# A nanobody against a Pedobacter helix-turn-helix domain, one trial at a time

A helical tyrosine, with an arginine three residues further along, is the most distinctive feature of this site. The target is a helix-turn-helix domain-containing protein from Pedobacter, and such domains commonly bind DNA. The binder is a nanobody. Everything said here about structure and binding was inferred by computation; none of it was observed in an experiment.

Target: MEISEIVTKADIKQLKEDIFEELRRNRFFGAKAPSKKEWLKSYEVCGLLSISKGTLSSYRRRGIVRYSKIGGLMYYKYEDIEALLLKK

Starting nanobody: QVQLQESGGGLVQAGGSLRLSCAASGSIRPLVYMGWYRQAPGKQRELLASITINGNTNYADSVKDRFTISRDNAKNTVYLQINSLKPEDTAVYYCNSEEFPIRDRPNIYWGQGTQVTVSS

This is the structural model for those sequences.
Amino acid sequence: MEISEIVTKADIKQLKEDIFEELRRNRFFGAKAPSKKEWLKSYEVCGLLSISKGTLSSYRRRGIVRYSKIGGLMYYKYEDIEALLLKK
Amino acid sequence: QVQLQESGGGLVQAGGSLRLSCAASGSIRPLVYMGWYRQAPGKQRELLASITINGNTNYADSVKDRFTISRDNAKNTVYLQINSLKPEDTAVYYCNSEEFPIRDRPNIYWGQGTQVTVSS
Repeated sequence: MEISEIVTKADIKQLKEDIFEELRRNRFFGAKAPSKKEWLKSYEVCGLLSISKGTLSSYRRRGIVRYSKIGGLMYYKYEDIEALLLKK
Repeated sequence: QVQLQESGGGLVQAGGSLRLSCAASGSIRPLVYMGWYRQAPGKQRELLASITINGNTNYADSVKDRFTISRDNAKNTVYLQINSLKPEDTAVYYCNSEEFPIRDRPNIYWGQGTQVTVSS
């Protein structure tokens, strides 16, 4: 047996992390792990969804995107925005 | 290309009920909105009920106590339960849907319609 064929638990963990990092890069979130920011502002949502402020406003009024209004400002949970793109 | 197929229409006596179905096929992005409309001869098409991908519903005042919209996201199918039917409800019933846009261009699709006829 060639020694190079032995796979350790550390090798499997590293492969998992490499695959996960590649998936993050392909999700339009950049080369890093997703931001720890839990809440997004409207301009950040427009960038993530590739939509205009007008479309985002329409989606708020129509109940298509979840949001919270605090002091007249609109905030969006990152998790809710990501789920919108991943829903079938 | 999304295709919408309505079913469940037909002839029914006043006071009766029907359940309309609209199955969507061919979508590659989420269907963020599905709605039911009707159009009687000589009248404008009117929105009856809508449901979003989040399950938020909206109803026209004229039907909100008799009609119920629901959605099965796994089947991409929207339903309209129409109760206590009146001759005035006679119309062609249409579903539509909005697919999440590409480059801010929403794709909106319409079904061919299903006839509901309410006899007295």

Numbering runs sequentially along each chain. The target tyrosine is Y59 and the arginine is R62. Around them lie the helical residues L49, T55, L84 and L85, the loop S50 to S52, a second loop from G63 to R66, and the tail residues K87 and K88.

In the starting model, CDR3 of the binder covered the tyrosine. Binder F100 lay against L49, Y59 and L85, P101 also touched Y59, and E98 hydrogen-bonded to Y59 while forming a salt bridge with R62. Binder D104 bonded to S52 and T55. CDR2 handled the second loop: the side chains of T52 and N56 bonded to the backbone of G63, and that of N54 to the backbone of I64. CDR1 added P30 against K87 and V32 against I64.

Each trial changed two binder residues in the best design so far, called the parent.

## 1. Trial 1: I28S and R103G

The changes were I28S in CDR1 and R103G in CDR3. In the parent, I28 had no lasting contact with the target, and R103 made only a slight one with S50.

The pair was disfavored by the calculation, and the parent was kept. The model offered no reliable placement for either new residue. Since neither old side chain had much to lose at the interface, the contacts do not explain the result.

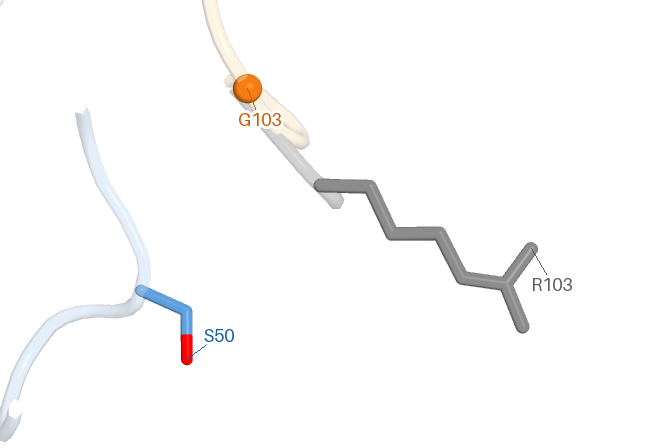
Close-up of R103G near target S50, with the old side chain in gray, the new one in orange and the target residue in blue. These views use one predicted model apiece and draw its polar contacts as dashes; only those that persist from model to model count as bonds in the text.

## 2. Trial 2: F100L and R103G

Both changes were in CDR3. F100L replaced the phenylalanine resting against L49, Y59 and L85, and R103G again removed the arginine near S50.

This pair was favored by the calculation and became the new parent. L100 sat against I51 and Y59. The backbone of G103 paired with that of S50 and also bonded to T55. Elsewhere, the R29 side chain bonded to the backbone of L49, P30 reached L85 and V32 reached Y59, while D104 gave up its contact with I51 and its bond to the S52 backbone. Perhaps the smaller side chains let CDR3 settle closer, though the trial cannot divide the credit.

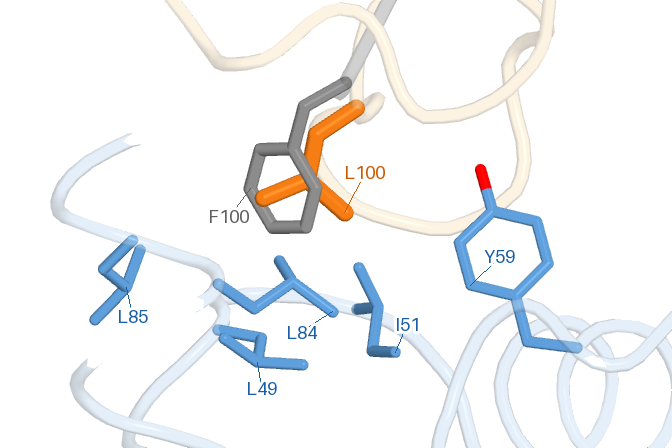
Close-up of F100L with target residues L49, I51, Y59, L84 and L85.

## 3. Trial 3: P101V and G103L

P101V altered a proline that now touched I51, T55 and Y59. G103L put a side chain on the glycine whose backbone bonded to S50 and T55.

The calculation strongly disfavored the pair, so the parent stayed. No dependable pose emerged for V101 or L103. One possible reason is bulk at 103, where the parent's backbone ran close to the target, but P101V could equally be at fault.

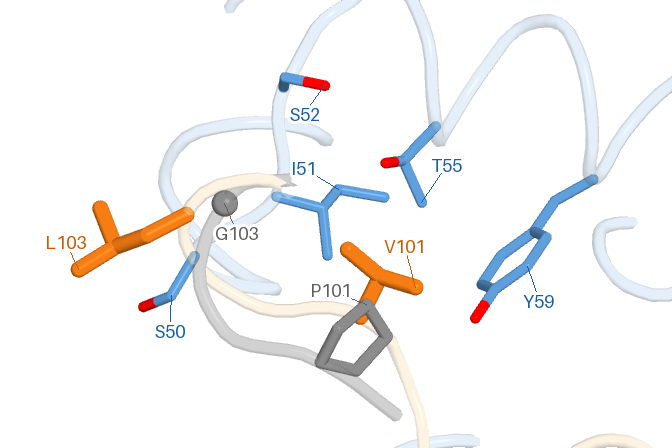
Close-up of P101V and G103L, the variant laid onto the earlier design's pose, with target residues S50, I51, S52, T55 and Y59.

## 4. Trial 4: P30I and G103L

In CDR1, P30I replaced the proline lying against L85. G103L was tried again, at the glycine bonded to S50 and T55.

This combination too was strongly disfavored by the calculation, and the parent was unchanged. Neither new residue could be placed with confidence. Isoleucine is as nonpolar as proline, so lost greasiness at 30 is an unlikely cause. The size of L103 may matter more, though this pair does not isolate it.

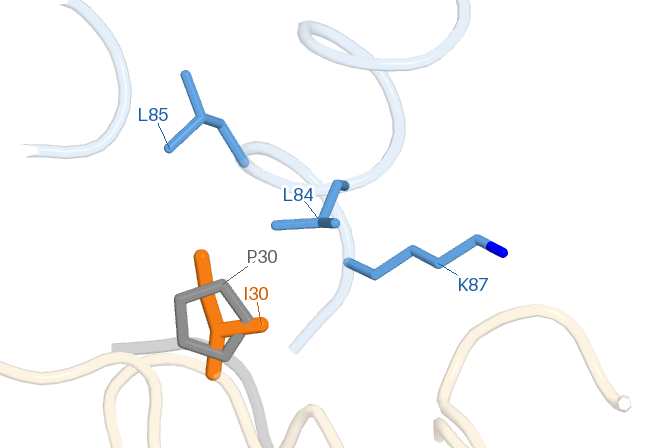
Close-up of P30I with target residues L84, L85 and K87.

## 5. Trial 5: V32M and G103S

V32M lengthened a CDR1 side chain that touched Y59 and I64. G103S added a small polar side chain at the glycine bonded to S50 and T55.

The verdict was strongly disfavored, and the parent carried on. The model did not settle on a believable position for M32 or S103. Methionine is longer than valine and may not fit between Y59 and I64, but the serine could also have done the harm.

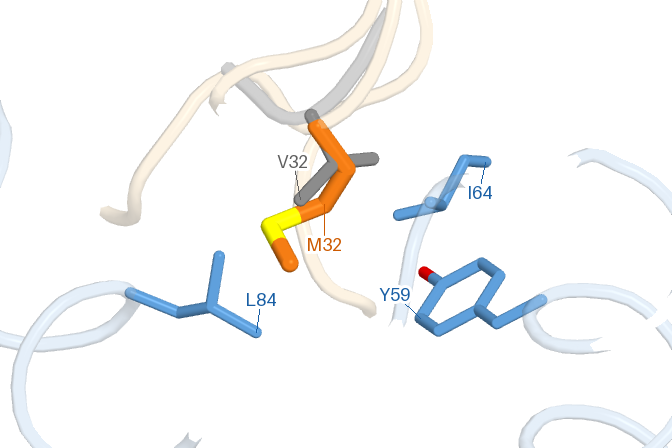
Close-up of V32M with target residues Y59, I64 and L84.

## 6. Trial 6: G55L and P101A

G55L changed a CDR2 glycine with no lasting target contact. P101A trimmed the CDR3 proline resting against I51, T55 and Y59.

The calculation favored this pair, and both changes passed into the new parent. L55 still made no steady contact, so its part is unexplained. The backbone of A101 now bonded to Y59, and L100 reached L84. In exchange, V32 and E98 let go of Y59, although E98 kept its salt bridge with R62. Alanine's smaller size may have let the backbone approach the tyrosine.

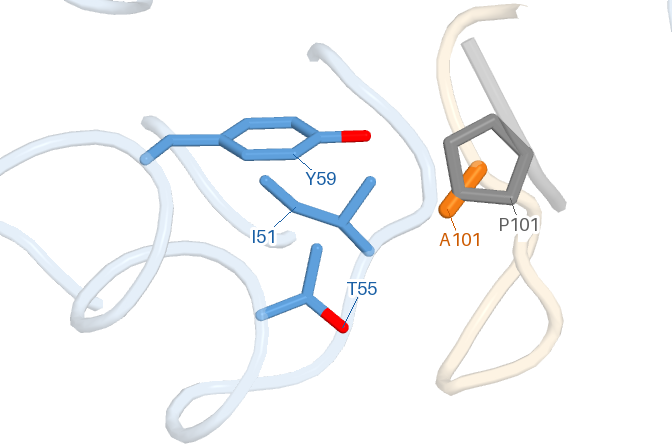
Close-up of P101A, the old binder laid onto the new pose, with target residues I51, T55 and Y59.

## 7. Trial 7: T52V and G103R

T52V affected the CDR2 threonine whose side chain bonded to the G63 backbone and touched G63 and I64. G103R restored the starting arginine where the glycine backbone now paired with S50 and S52 and bonded to T55.

Together they were strongly disfavored by the calculation, and the parent held. No trustworthy pose was found for either residue. Valine is close to threonine in size but cannot hydrogen-bond through its side chain, which may account for part of the loss.

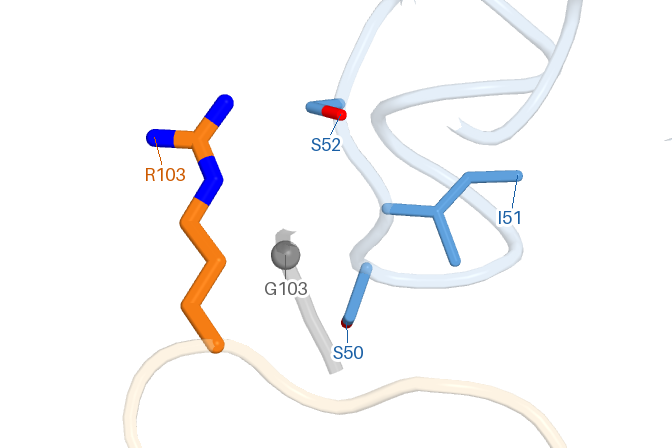
Close-up of G103R with target residues S50, I51 and S52.

## 8. Trial 8: Y33H and L100Y

Y33H replaced a CDR1 tyrosine that only grazed R62. L100Y replaced the CDR3 leucine lying against Y59 and L84.

The pair was strongly disfavored, leaving the parent in place. Neither H33 nor Y100 had a predicted position worth trusting. Tyrosine brings size and a polar hydroxyl to a largely nonpolar spot, a plausible problem, though the histidine was not tested apart from it.

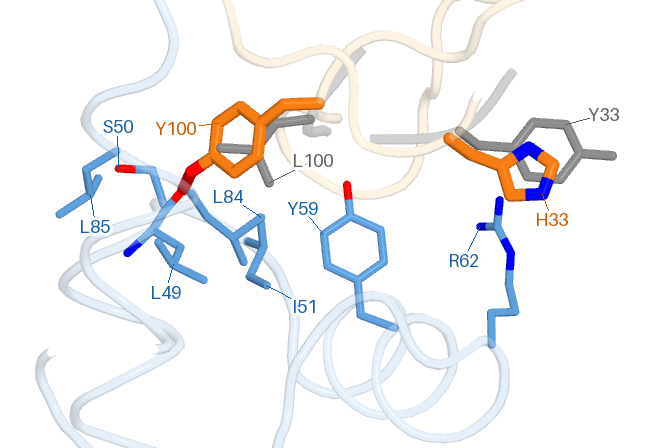
Close-up of L100Y and Y33H with target residues L49, S50, I51, Y59, R62, L84 and L85.

## 9. Trial 9: R29M and L100S

R29M removed the CDR1 arginine whose side chain bonded to the L49 backbone. L100S shortened the leucine resting on Y59 and L84.

Again the calculation strongly disfavored the result, and the parent remained. The model was unsure where M29 and S100 would go. Serine is small and polar, so it probably could not replace leucine's nonpolar contact. Methionine, for its part, cannot make arginine's hydrogen bond, and the trial does not say which loss weighed more.

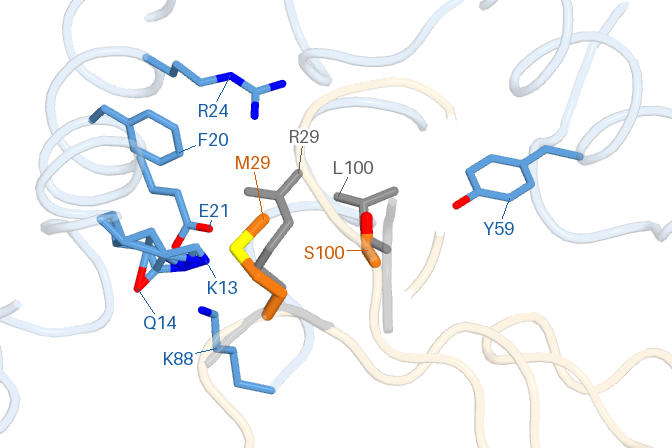
Close-up of L100S and R29M, the variant laid onto the earlier design's pose, with target residues K13, Q14, F20, E21, R24, Y59 and K88.

## 10. Trial 10: P30K and L100F

P30K put a charged side chain in place of the proline against L85. L100F brought back the starting phenylalanine where leucine touched Y59 and L84.

This was strongly disfavored by the calculation, and the parent was retained. The pose shifted. The K30 side chain bonded to the L86 backbone, and F100 lay against L49, L84 and L85. N54 bonded to R66, and I102 reached S50 and L85. Lost were the R29 bond to L49, the T52 contact with I64 and the I53 contact with K87. With gains beside losses, the contacts alone do not settle the matter; K30's positive charge near K87 and K88 may have contributed.

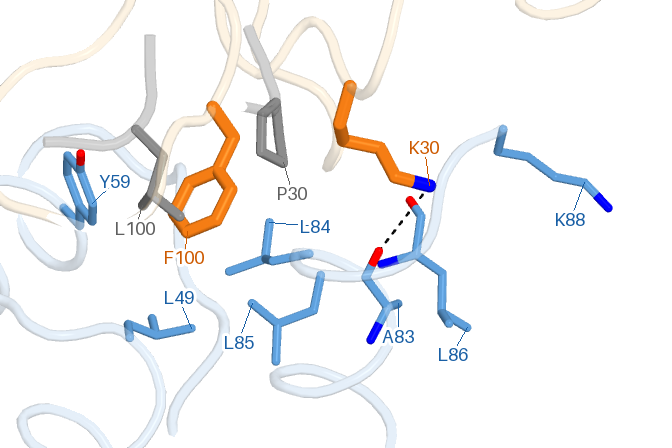
Close-up of L100F and P30K with target residues L49, Y59, A83, L84, L85, L86 and K88.

## 11. Trial 11: I102K and G103R

I102K replaced a CDR3 isoleucine in slight contact with S50. G103R placed arginine at the glycine whose backbone bonded to S50, S52 and T55.

The calculation strongly disfavored the two together, and the parent stood. K102 and R103 each only brushed S50, and the backbone bonds at 103 were gone. So were the L100 contact with L84 and the D104 bond to S52. Arginine's bulk may have kept the backbone from its close approach, but the neighboring lysine clouds that reading.

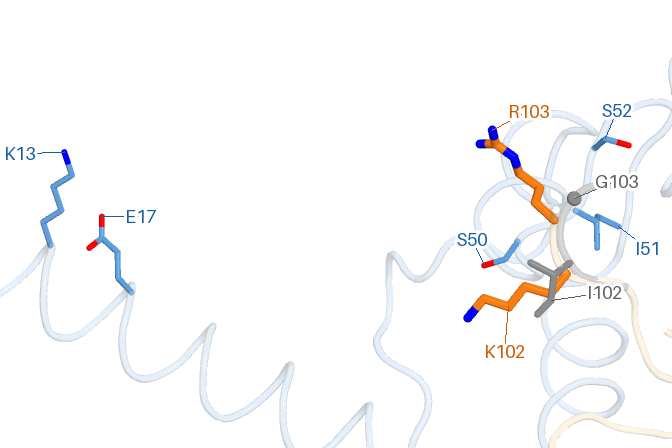
Close-up of G103R and I102K with target residues K13, E17, S50, I51 and S52.

## 12. Trial 12: T52Y and E98Q

T52Y enlarged the CDR2 threonine bonded to the G63 backbone and touching I64. E98Q neutralized the CDR3 glutamate in a salt bridge with R62.

The outcome was strongly disfavored, with no change of parent. Y52 and Q98 both lacked a credible pose. Glutamine is similar in size to glutamate but uncharged, so it cannot keep the salt bridge, a likely cost that the larger Y52 prevents us from measuring.

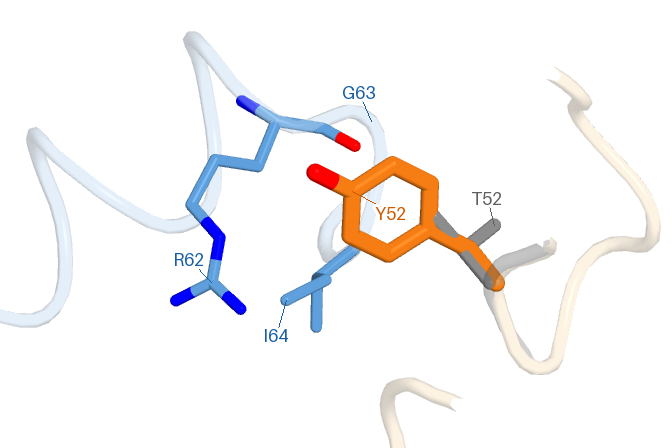
Close-up of T52Y, the variant laid onto the earlier design's pose, with target residues R62, G63 and I64.

## 13. Trial 13: Y33A and I53Y

Y33A cut back the CDR1 tyrosine that grazed R62. I53Y enlarged a CDR2 isoleucine that lay against K87 and bonded to it through its backbone.

The calculation strongly disfavored this pair, and the parent was kept. A33 still grazed R62. The Y53 side chain bonded to the I64 backbone and lay against I64, L84 and K87. The pose moved, however. N56 bonded to the R62 backbone, L100 touched L85 and G103 paired with L49, while R29 lost its bond to L49, T52 its bond to G63 and P30 its contact with L85. Tyrosine's extra size may have pushed CDR2 out of place.

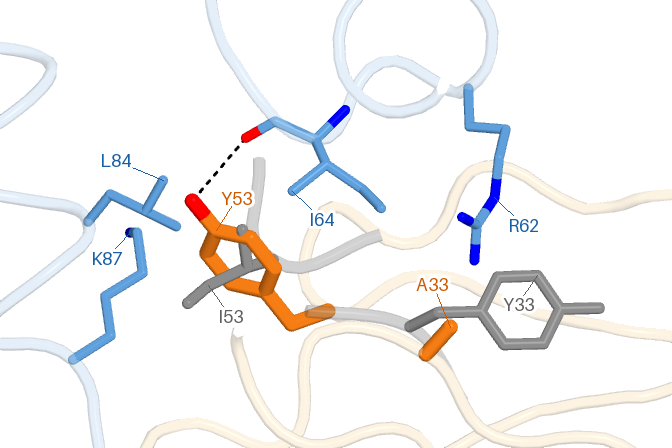
Close-up of I53Y and Y33A with target residues R62, I64, L84 and K87.

## 14. Trial 14: N54R and G103R

N54R replaced the CDR2 asparagine whose side chain bonded to the backbones of G63 and I64 and which lay against R66. G103R once more put arginine at the glycine bonded to S50, S52 and T55.

The pair was strongly disfavored by the calculation, so the parent survived. R54 kept the bond to G63 and touched I64, V65 and R66, and R103 kept only the backbone pairing with S50. The pose shifted, taking I28 to V7 and T8 and I102 to L15, and R29 lost its bond to L49. Two positive charges close together, R54 and R66, probably repel each other, although G103R shares the blame.

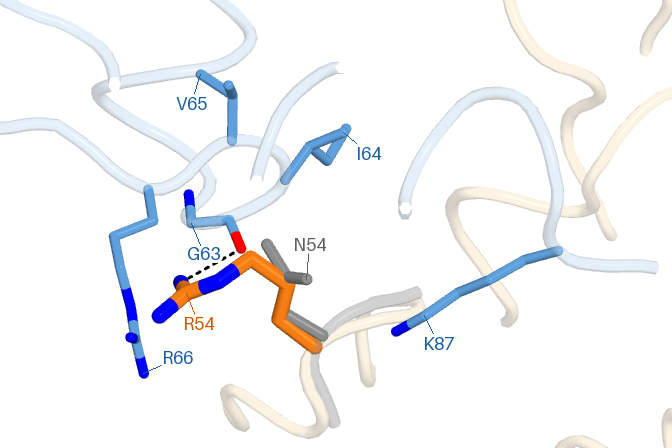
Close-up of N54R with target residues G63, I64, V65, R66 and K87.

## 15. Trial 15: T52W and G103L

T52W put the largest side chain at the threonine bonded to G63. G103L returned leucine to the glycine bonded to S50, S52 and T55.

This too was strongly disfavored, and the parent went forward as before. W52 and L103 had no pose to rely on. Both replacements are much bulkier than the originals, so crowding is a reasonable inference at either position.

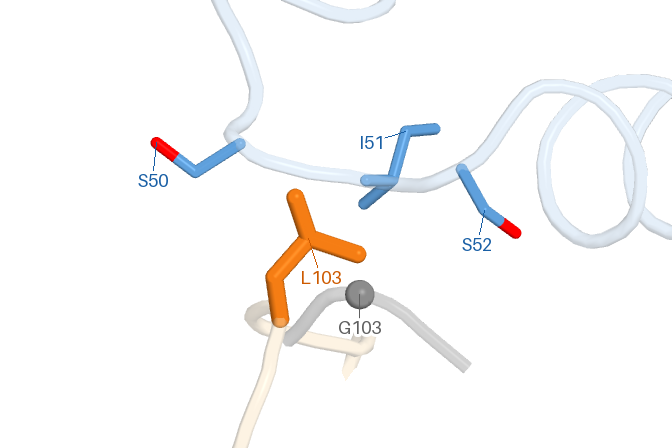
Close-up of G103L with target residues S50, I51 and S52.

## 16. Trial 16: T52D and G103H

T52D exchanged the threonine bonded to G63 for a negatively charged residue. G103H placed histidine at the glycine bonded to S50, S52 and T55.

The calculation strongly disfavored the combination, and the parent was untouched. Neither residue was positioned reliably. Aspartate is about threonine's size, so bulk is a poor explanation at 52. Histidine's bulk at 103 is a better candidate, without being proved.

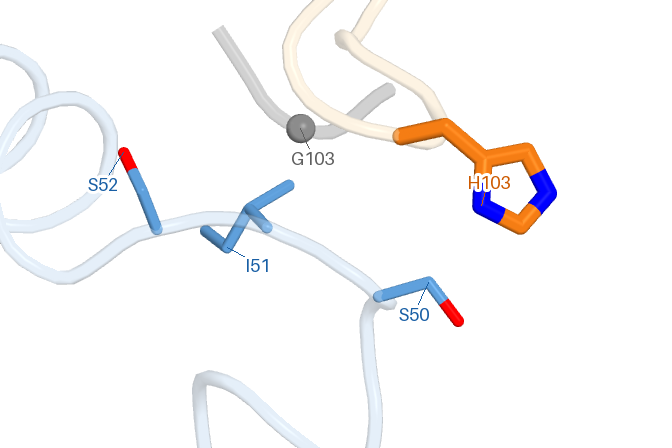
Close-up of G103H with target residues S50, I51 and S52.

## 17. Trial 17: E98Y and I102T

E98Y replaced the glutamate paired with R62. I102T replaced the isoleucine that brushed S50.

The pair was strongly disfavored by the calculation, and the parent remained. The model could not place Y98 or T102 convincingly. Tyrosine has no negative charge to offer R62, which is the likelier cause given how little I102 touched.

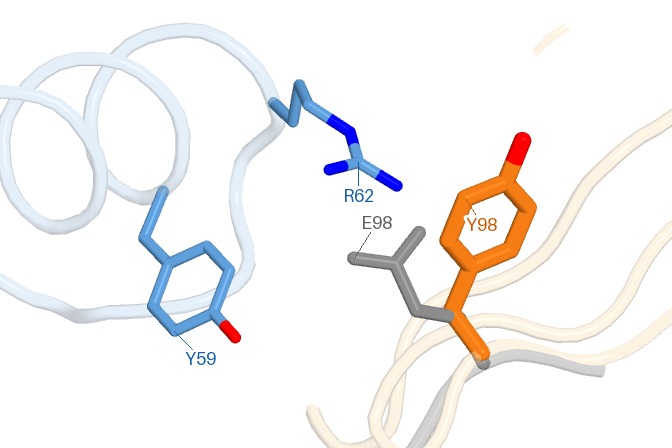
Close-up of E98Y, the variant laid onto the earlier design's pose, with target residues Y59 and R62.

## 18. Trial 18: L100M and P106A

L100M changed the CDR3 leucine against Y59 and L84. P106A changed a proline further along CDR3 that had no lasting target contact.

The calculation favored this pair, and both changes entered the new parent. M100 now lay against L49 instead of Y59 and L84. V32 regained Y59, while P30 lost L85. A106 still made no steady contact. Methionine stays nonpolar and is flexible, which may suit this patch, but the exchange of contacts does not show why the design improved.

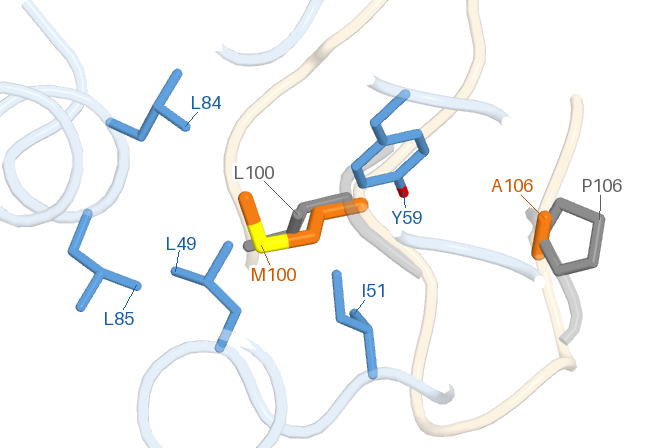
Close-up of L100M and P106A with target residues L49, I51, Y59, L84 and L85.

## 19. Trial 19: S27Y and E98G

S27Y enlarged a CDR1 serine in slight contact with K87. E98G removed the whole side chain that formed the salt bridge with R62.

The pair was strongly disfavored, and the parent was not replaced. Y27 and G98 were left without a dependable pose. Glycine has no charge to answer R62, a probable cause, although S27Y was not tested separately.

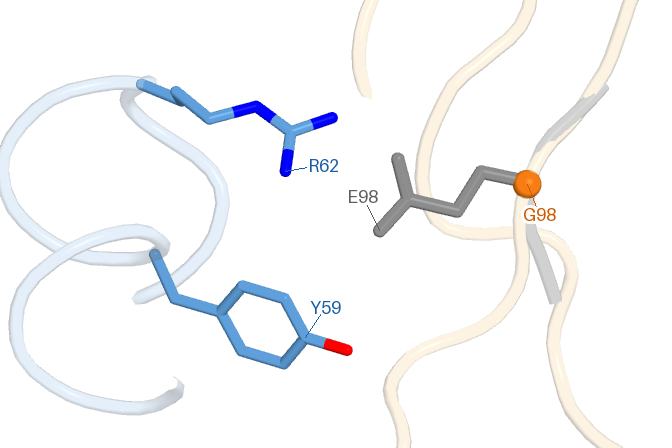
Close-up of E98G, the variant laid onto the earlier design's pose, with target residues Y59 and R62.

## The final design

The best design is the parent set in trial 18. It carries G55L, F100M, P101A, R103G and P106A relative to the start, over which it was strongly favored by the calculation.

Final nanobody: QVQLQESGGGLVQAGGSLRLSCAASGSIRPLVYMGWYRQAPGKQRELLASITINLNTNYADSVKDRFTISRDNAKNTVYLQINSLKPEDTAVYYCNSEEMAIGDRANIYWGQGTQVTVSS

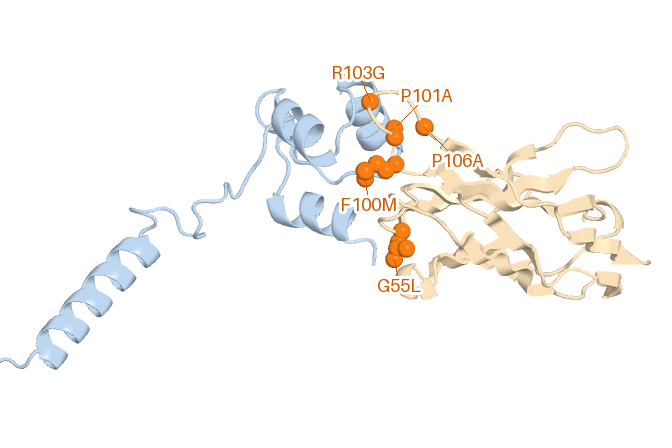
The whole final complex, with the target in pale blue, the binder in pale orange and the side chains that differ from the start shown as orange spheres.

## What this target wants from a binder

The predictions favor a negative charge facing R62. Glutamate at 98 does this, and glutamine, tyrosine and glycine there all belonged to strongly disfavored pairs.

Beside the S50 to S52 loop, they favor glycine at 103, whose backbone bonds to S50, S52 and T55. Serine, leucine, histidine and a return to arginine all fared badly, though always with a second change. D104, bonded to S52 and T55, was never varied.

Position 100 wants a flexible, nonpolar side chain near L49. Leucine and then methionine came through in favored pairs, while tyrosine, serine and a return to phenylalanine did not. At 101, alanine arrived in a favored pair and valine in a disfavored one.

For the G63 to R66 loop, the predictions favor small, uncharged polar side chains that bond to the target's backbone: T52, N54 and the untested N56. Valine, tyrosine, tryptophan and aspartate at 52 all appeared in failed pairs, as did arginine at 54, where R66 makes added positive charge a poor idea.

In CDR1, R29 bonding to L49 and V32 against Y59 and I64 are best left alone on present evidence. Avoid bulk where the backbone runs close, and avoid changes that shift the pose, since new contacts gained that way did not make up for it. Because every trial paired two changes, testing them singly would be the best check on these lessons.